Student: This site has a glutamate that lies against hydrophobic antibody side chains while pairing with an arginine. It belongs to a T9SS type A sorting domain-containing protein from a Saprospiraceae bacterium.

The target sequence is: MPLSVEKNLIINGKLIIYPNPASNEIYIKNYFGPISVFDQLSRNCLKTEGNSVDLSELPNGLYLVKTSVGIGKIILNR

The starting antibody Fv is: VH: QVQLQQSGPELVRPGVSVKISCKGSGYNFKNNFYHWVKQSHAESLEWIGVINARNSNTNYNQKFKDKATMTVDISSSTAYLELARLTSEDSAIYYCARAGQYSLYMDYWGQGTLVTVSS VL: DIVMTQTPKFLLVSAGDKVTITCKASQSVSDLLTWYQQKPGQSPKLLIYYASNRFAGVPDRFTGSGYGTDFTFTISTVQAEDLAVYFCQQLYDETRTFGGGTKVEIK

In silico complex, binder last:
Amino acid sequence: MPLSVEKNLIINGKLIIYPNPASNEIYIKNYFGPISVFDQLSRNCLKTEGNSVDLSELPNGLYLVKTSVGIGKIILNR
Amino acid sequence: QVQLQQSGPELVRPGVSVKISCKGSGYNFKNNFYHWVKQSHAESLEWIGVINARNSNTNYNQKFKDKATMTVDISSSTAYLELARLTSEDSAIYYCARAGQYSLYMDYWGQGTLVTVSS
Amino acid sequence: DIVMTQTPKFLLVSAGDKVTITCKASQSVSDLLTWYQQKPGQSPKLLIYYASNRFAGVPDRFTGSGYGTDFTFTISTVQAEDLAVYFCQQLYDETRTFGGGTKVEIK
Repeated sequence: MPLSVEKNLIINGKLIIYPNPASNEIYIKNYFGPISVFDQLSRNCLKTEGNSVDLSELPNGLYLVKTSVGIGKIILNR
Repeated sequence: QVQLQQSGPELVRPGVSVKISCKGSGYNFKNNFYHWVKQSHAESLEWIGVINARNSNTNYNQKFKDKATMTVDISSSTAYLELARLTSEDSAIYYCARAGQYSLYMDYWGQGTLVTVSS
Repeated sequence: DIVMTQTPKFLLVSAGDKVTITCKASQSVSDLLTWYQQKPGQSPKLLIYYASNRFAGVPDRFTGSGYGTDFTFTISTVQAEDLAVYFCQQLYDETRTFGGGTKVEIK
């Protein structure tokens, strides 16, 4: 990532998601809106609104978190 | 059984504010999101925003951020939309609509509240 | 904002005809697309969510399909009570946007 402050250098940015690895709930930094979570089979497991997702009903594994402003990969390990 | 009952029609002068209520019944109010939608005419729907009933967090359409204020009162199971400094362009039907905690779609809608701003 | 271009704007059909309405998004919205029906004098009602899922109680003559930018809504055998304006809405962006609506009239 360049150290530039030019806004055109931050397009479809990677989400900052924590904690990762996660056990129950994740938070998306500087975001509030629609959130979709996909499993390794590209199935859409969850859709919600906000800046956090409760993952307590999902099995352990790798997930892709998608929003209109970026994507992030997380590890759910309980 | 899920019902959203909105407050009645408003006839107001330019420059005043109006507060529309949306009372939910038949379900657990606080576990839901509440959307507000403006209908200026038969073919014009505009999304105003969404509020989380549990924590009052909001997401506004930027067009409405200086016009609209969304609030909830969990104890009365009521969502509110306040419209400030009304002009004739604010004359419309305003709807509330519900979305479940883990759903993005608006599954049940109120009957609408007609706001008329007279000269 | 994501622009939803809905066509056609108006349909005059006979009972029993197939009705097809399209929505095109200015950028991908994944499957996050809904269809609403608004009968005269009523509030909108949800028919189809996430592009293709029929909401509870919605007759099977109403179907939806699509992914990304191109979405189709179909009434397989239109009935007199289907006279309404139909709207799509994308749920992908932080700011939700609607299509311009399609008025369906039955002759």

How does it sit?

Tutor: All structures and outcomes here are computed, not measured. Numbering runs sequentially along each chain; binder residues carry VH or VL, and bare numbers belong to the target. Your glutamate, E49, lies on a strand, meeting VH F33, VH V50 and VL R96. VH L104 covers P34 and K47 through E49, while VL L32 and VL Y50 flank K47.

Student: How would VH Q101T fare against the starting design?

Tutor: Likely on par. Both residues at this CDR-H3 position make a backbone hydrogen bond to T48, which may explain why the shorter side chain changes little.

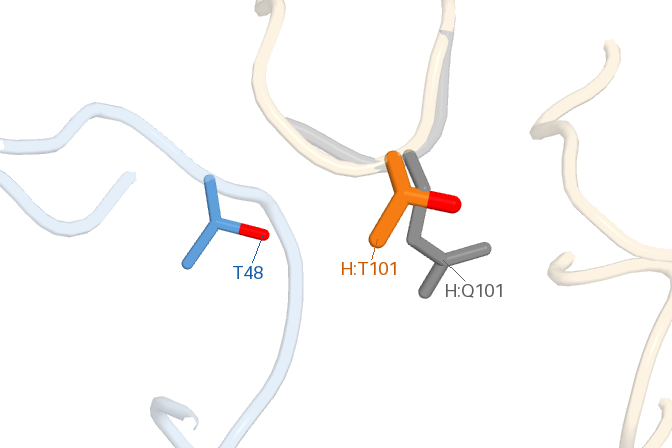
VH Q101T beside T48, with the old side chain gray, the new one orange and target residues blue. Dashes in these pictures mark polar contacts in a single prediction; some don't hold up in repeat predictions, and the text doesn't count them.

Student: Is VH A99Q favourable?

Tutor: No, it is predicted to be unfavourable. The CDR-H3 alanine makes no lasting contact, whereas glutamine touches E49 and hydrogen-bonds to it. Perhaps the longer side chain crowds an already surrounded glutamate.

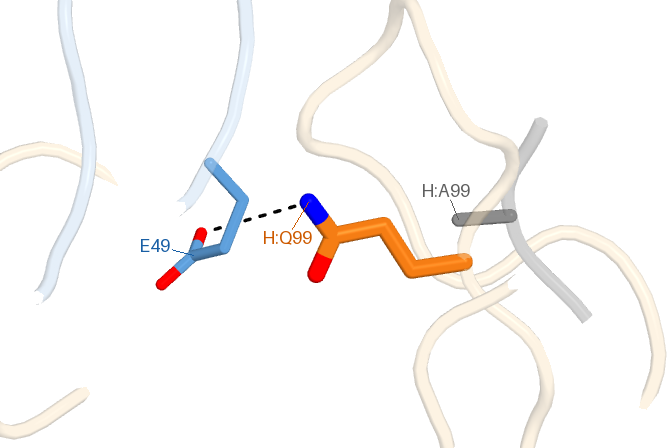
VH A99Q near E49.

Student: Would ordering VH L104Q with VL L32F give me a better binder?

Tutor: No, a far worse one is expected. The leucines cover P34 and K47 through E49, and the mutant has no reliable placement on the target. Making that hydrophobic cover polar is a plausible cause, but the swaps aren't separated.

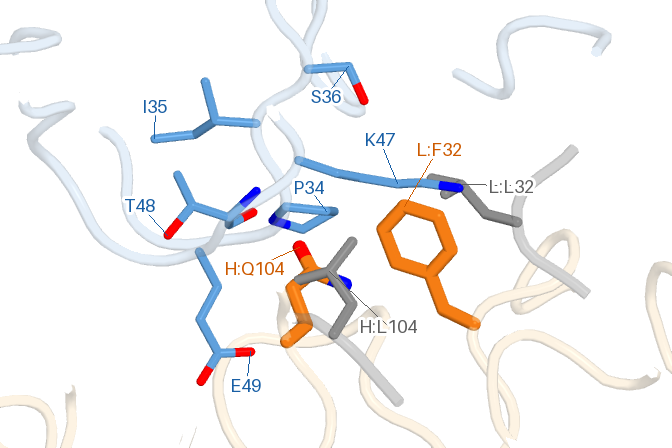
VH L104Q and VL L32F around P34, K47, T48 and E49.

Student: My claim is that VH Q101R binds better. Agree?

Tutor: Disagree; it is modelled as about equal. Arginine keeps the backbone hydrogen bond to T48 and adds a salt bridge to D54. Surface ion pairs often barely repay the cost of shedding water, which may apply here.

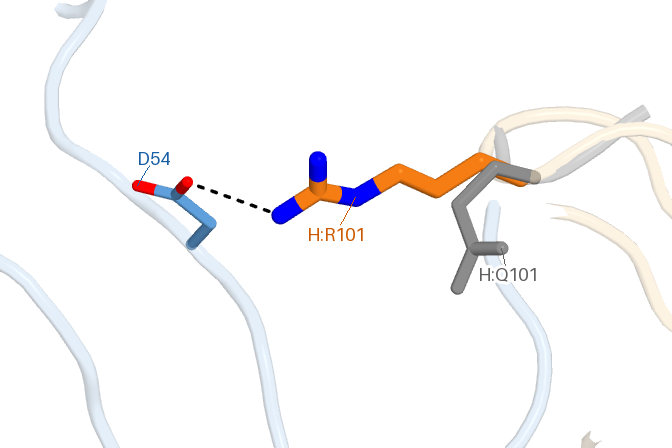
VH Q101R with D54.

Student: Is VH T58M a weaker or stronger partner?

Tutor: Neither, by prediction. Threonine and methionine both only graze F32 from CDR-H2.

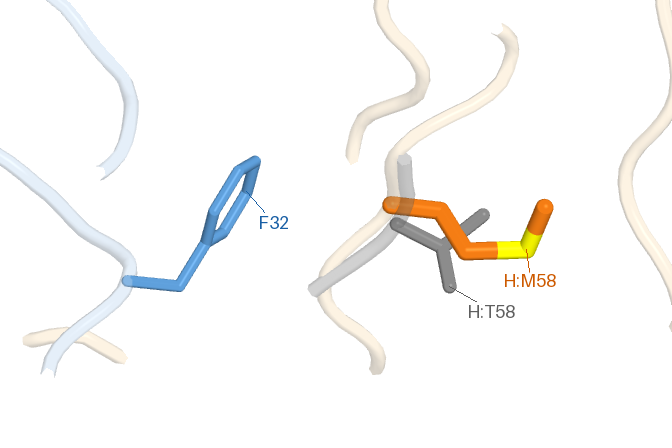
VH T58M near F32.

Student: How would VH V50R with VL E94Y fare?

Tutor: Likely far worse. The valine rests against E49 and the glutamate against Y31; with both replaced, no dependable complex emerges. Arginine could complement E49's charge, but may not fit a valine's space. Either swap could be responsible.

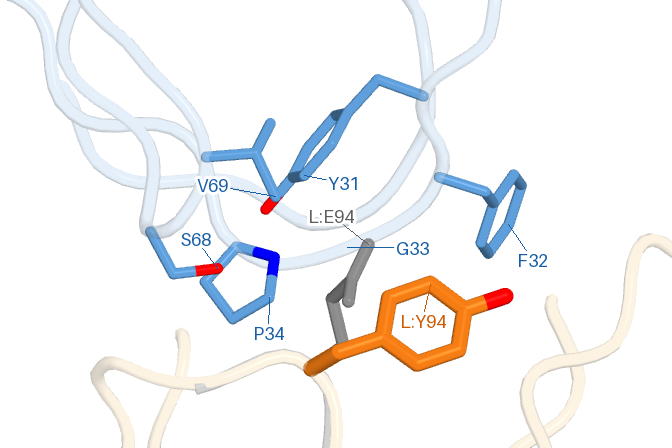
VL E94Y near Y31, F32 and P34, with the mutant laid onto the earlier design's pose.

Student: Is VL Y92W favourable?

Tutor: Yes, the prediction is favourable, and it becomes the current lead. Tyrosine in CDR-L3 lies against S68, while tryptophan reaches T67 too. Its broader ring probably covers more of the surface where this strand runs into a loop.

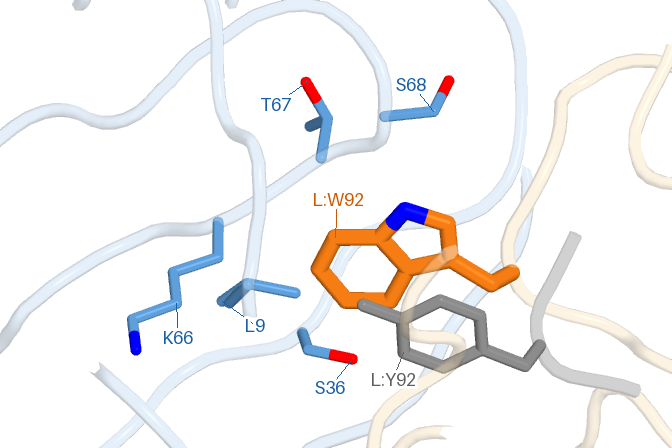
VL Y92W beside K66, T67 and S68.

Student: Would adding VH Q101R and VL E94R give me a better binder?

Tutor: Yes, a better predicted binder, so both carry forward. VH R101 retains the backbone bond to T48, and VL R94 extends the glutamate's contact with Y31 to F32. Arginine's flat, charged tip suits aromatic rings. The earlier neutral result for VH Q101R points toward VL E94R, though that swap is never tried alone.

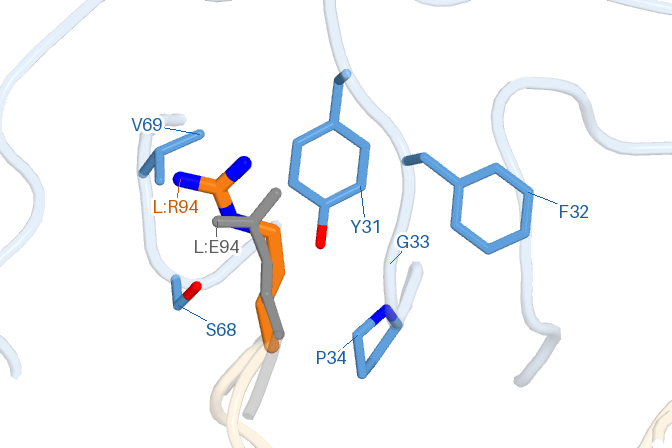
VL E94R beside Y31 and F32.

Student: I claim VH T58M improves on this lead. Agree?

Tutor: Disagree; predicted binding is again about equal. Either side chain merely brushes F32, so threonine stays.

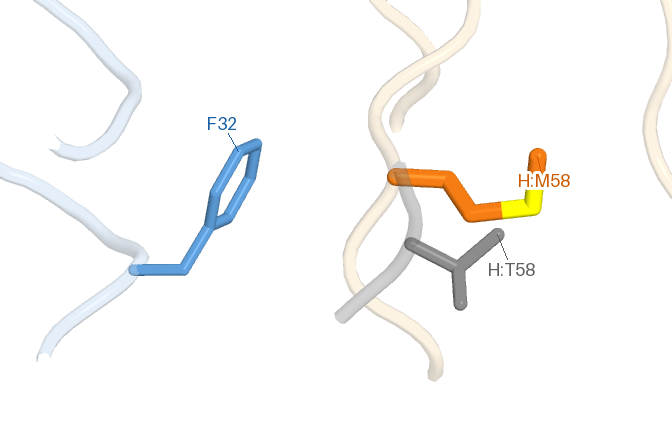
VH T58M and F32.

Student: Is VH S103W with VL R96G weaker or stronger?

Tutor: Much weaker, the prediction suggests, with no convincing docked arrangement. The serine only skims K47, but the arginine lies on P34 and forms the salt bridge to E49. Glycine can do neither, and tryptophan adds considerable bulk; either could spoil the fit.

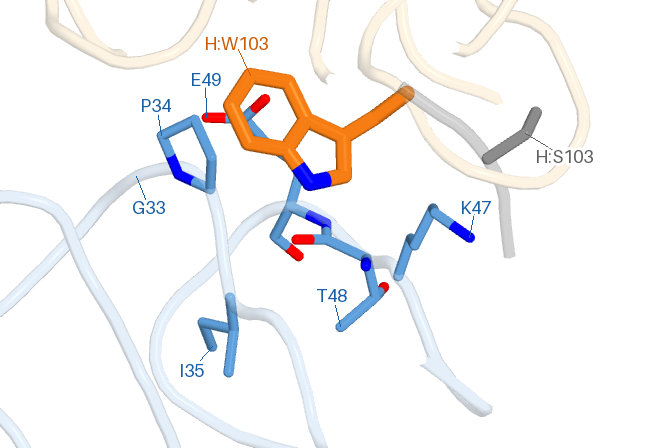
VH S103W near P34, K47 and E49, with the mutant laid onto the earlier design's pose.

Student: How would VH N57L with VL L32T fare?

Tutor: Likely on par with the current lead. VH position 57 still meets F32, and VL position 32 still meets K47. Both seem to tolerate a change in polarity, at least together.

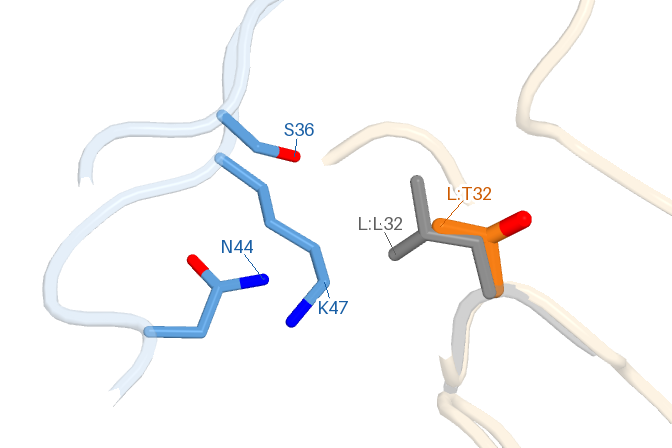
VL L32T near S36, N44 and K47.

Student: Is VL Y50D favourable?

Tutor: It is computed to be neutral. Tyrosine in CDR-L2 lies against K47; aspartate stays in contact and adds a salt bridge. The charge pairing may simply replace what the ring supplies.

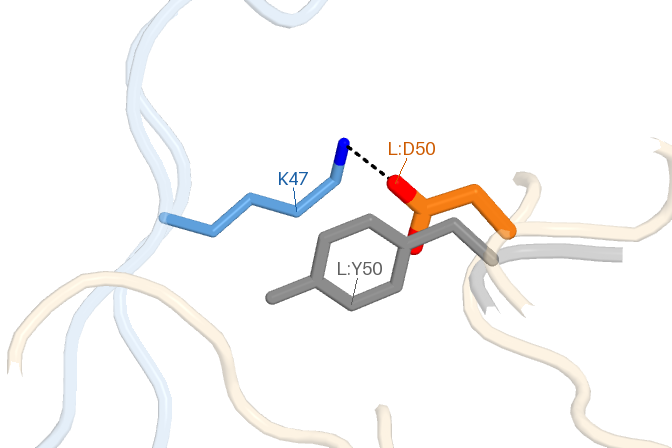
VL Y50D with K47.

Student: Would ordering VH N52D with VL D31P, L32F and Y50R give me a better binder?

Tutor: No, a far worse one in the prediction. VH position 52 loses its faint touch on F32. VL P31 gives up the aspartate's salt bridge to K47, and VL R50 leaves K47 and just grazes N44, although VL F32 touches S36 and K47. Removing a negative charge and adding a positive one near this lysine plausibly hurts, but no swap is isolated.

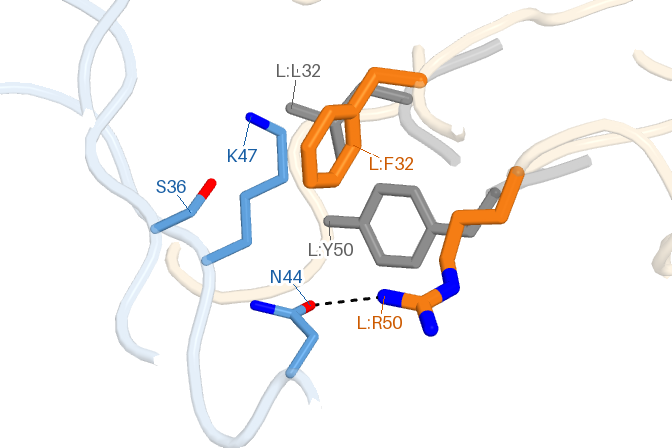
VL L32F and VL Y50R around S36, N44 and K47.

Student: I claim VH N52R, N57Q, A99S and G100R together bind better. Agree?

Tutor: Agree, they are predicted to, and this mutant becomes the current lead. Their own contacts don't explain it: VH position 52 still grazes F32, position 57 still rests on it, and positions 99 and 100 remain without steady contact. However, VH Y102 now lies against T48 and hydrogen-bonds to the D54 backbone. CDR-H3 may settle differently, though no single swap can take credit.

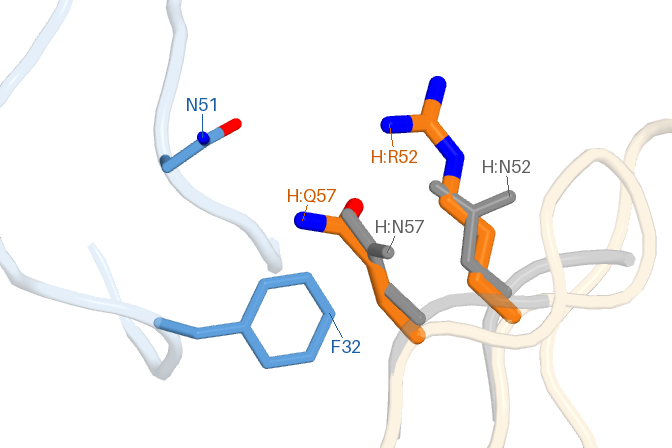
VH N57Q and VH N52R near F32 and N51.

Student: Is VH L104T with VL R94Y weaker or stronger?

Tutor: Weaker, as modelled. Threonine keeps K47 and T48 but loses the leucine's reach to P34 and E49. Tyrosine touches Y31 and V69, but lacks the arginine's hydrogen bond to the F32 backbone. VH F33, R52 and N59 gain contacts with F32, apparently too little to compensate.

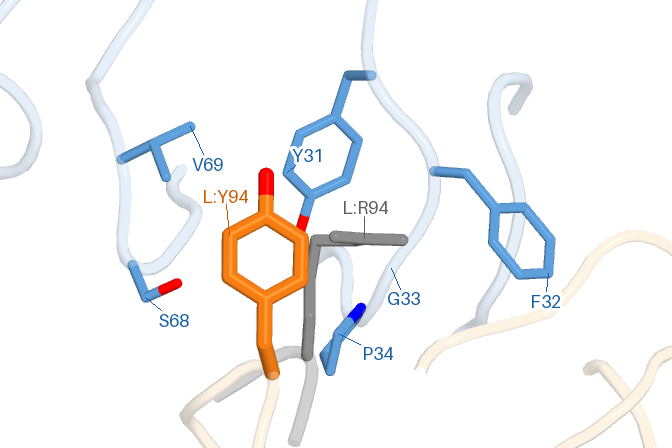
VL R94Y near Y31, F32 and V69.

Student: How would VH N59D with VL D31F, L32Y and W92Y fare?

Tutor: Likely far worse, and no trustworthy pose results. The replaced residues touch F32, pair with and flank K47, and cover K66 through S68. Reversing the helpful tryptophan swap and losing the salt bridge probably both matter, but their shares are unknown.

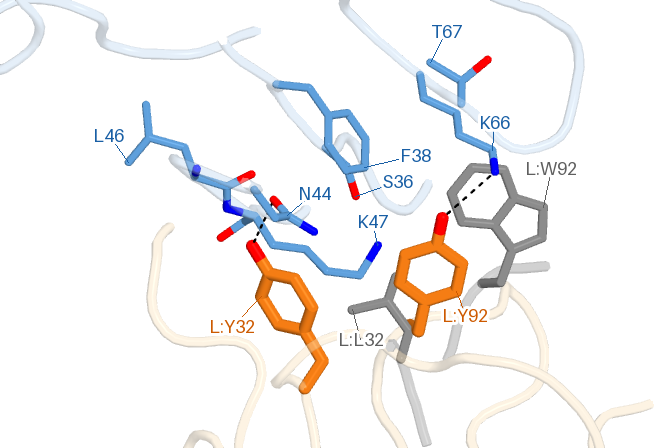
VL W92Y and VL L32Y near K47, K66 and T67.

Student: Which design comes out best?

Tutor: The one carrying VH N52R, N57Q, A99S, G100R and Q101R with VL Y92W and E94R. It is predicted to bind far better than the start, with a confidently modelled interface.

Its sequence is: VH: QVQLQQSGPELVRPGVSVKISCKGSGYNFKNNFYHWVKQSHAESLEWIGVIRARNSQTNYNQKFKDKATMTVDISSSTAYLELARLTSEDSAIYYCARSRRYSLYMDYWGQGTLVTVSS VL: DIVMTQTPKFLLVSAGDKVTITCKASQSVSDLLTWYQQKPGQSPKLLIYYASNRFAGVPDRFTGSGYGTDFTFTISTVQAEDLAVYFCQQLWDRTRTFGGGTKVEIK

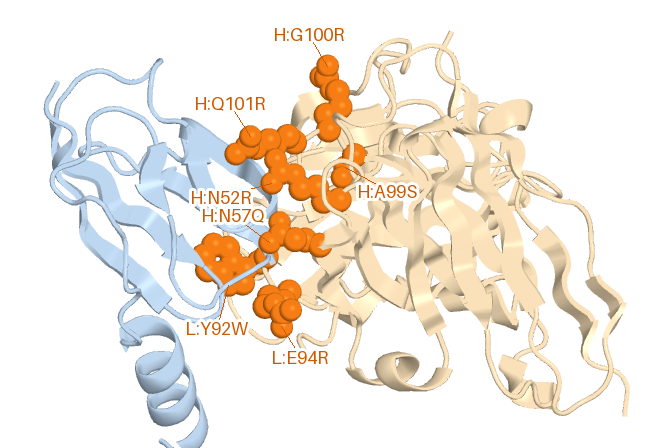
The whole final complex, with the target pale blue, the binder pale orange and side chains that differ from the start as orange spheres.

Student: So what does this target want?

Tutor: The predictions favor hydrophobic cover from VH L104 across P34 and K47 through E49, with VH F33 against E49 and VL R96 answering its charge. K47 takes an acidic partner at VL D31, and either a ring or an acid at VL position 50.

They favor a broad aromatic, VL W92, over K66 through S68, which is the clearest single gain, and arginine at VL position 94 along Y31 and F32. VH Y102 lies on T48. VH position 101 keeps its backbone bond to T48 with every side chain tried; in the final model its arginine also reaches E25, E49 and S52. VH positions 57 and 58 look permissive.

Keep VH position 99 small. On the weaker evidence of combined swaps, avoid polar replacements for VH L104, bulk at VH positions 50 and 103, and stripping the charged partners from E49 or K47. An added hydrogen bond or salt bridge does not by itself improve predicted binding here.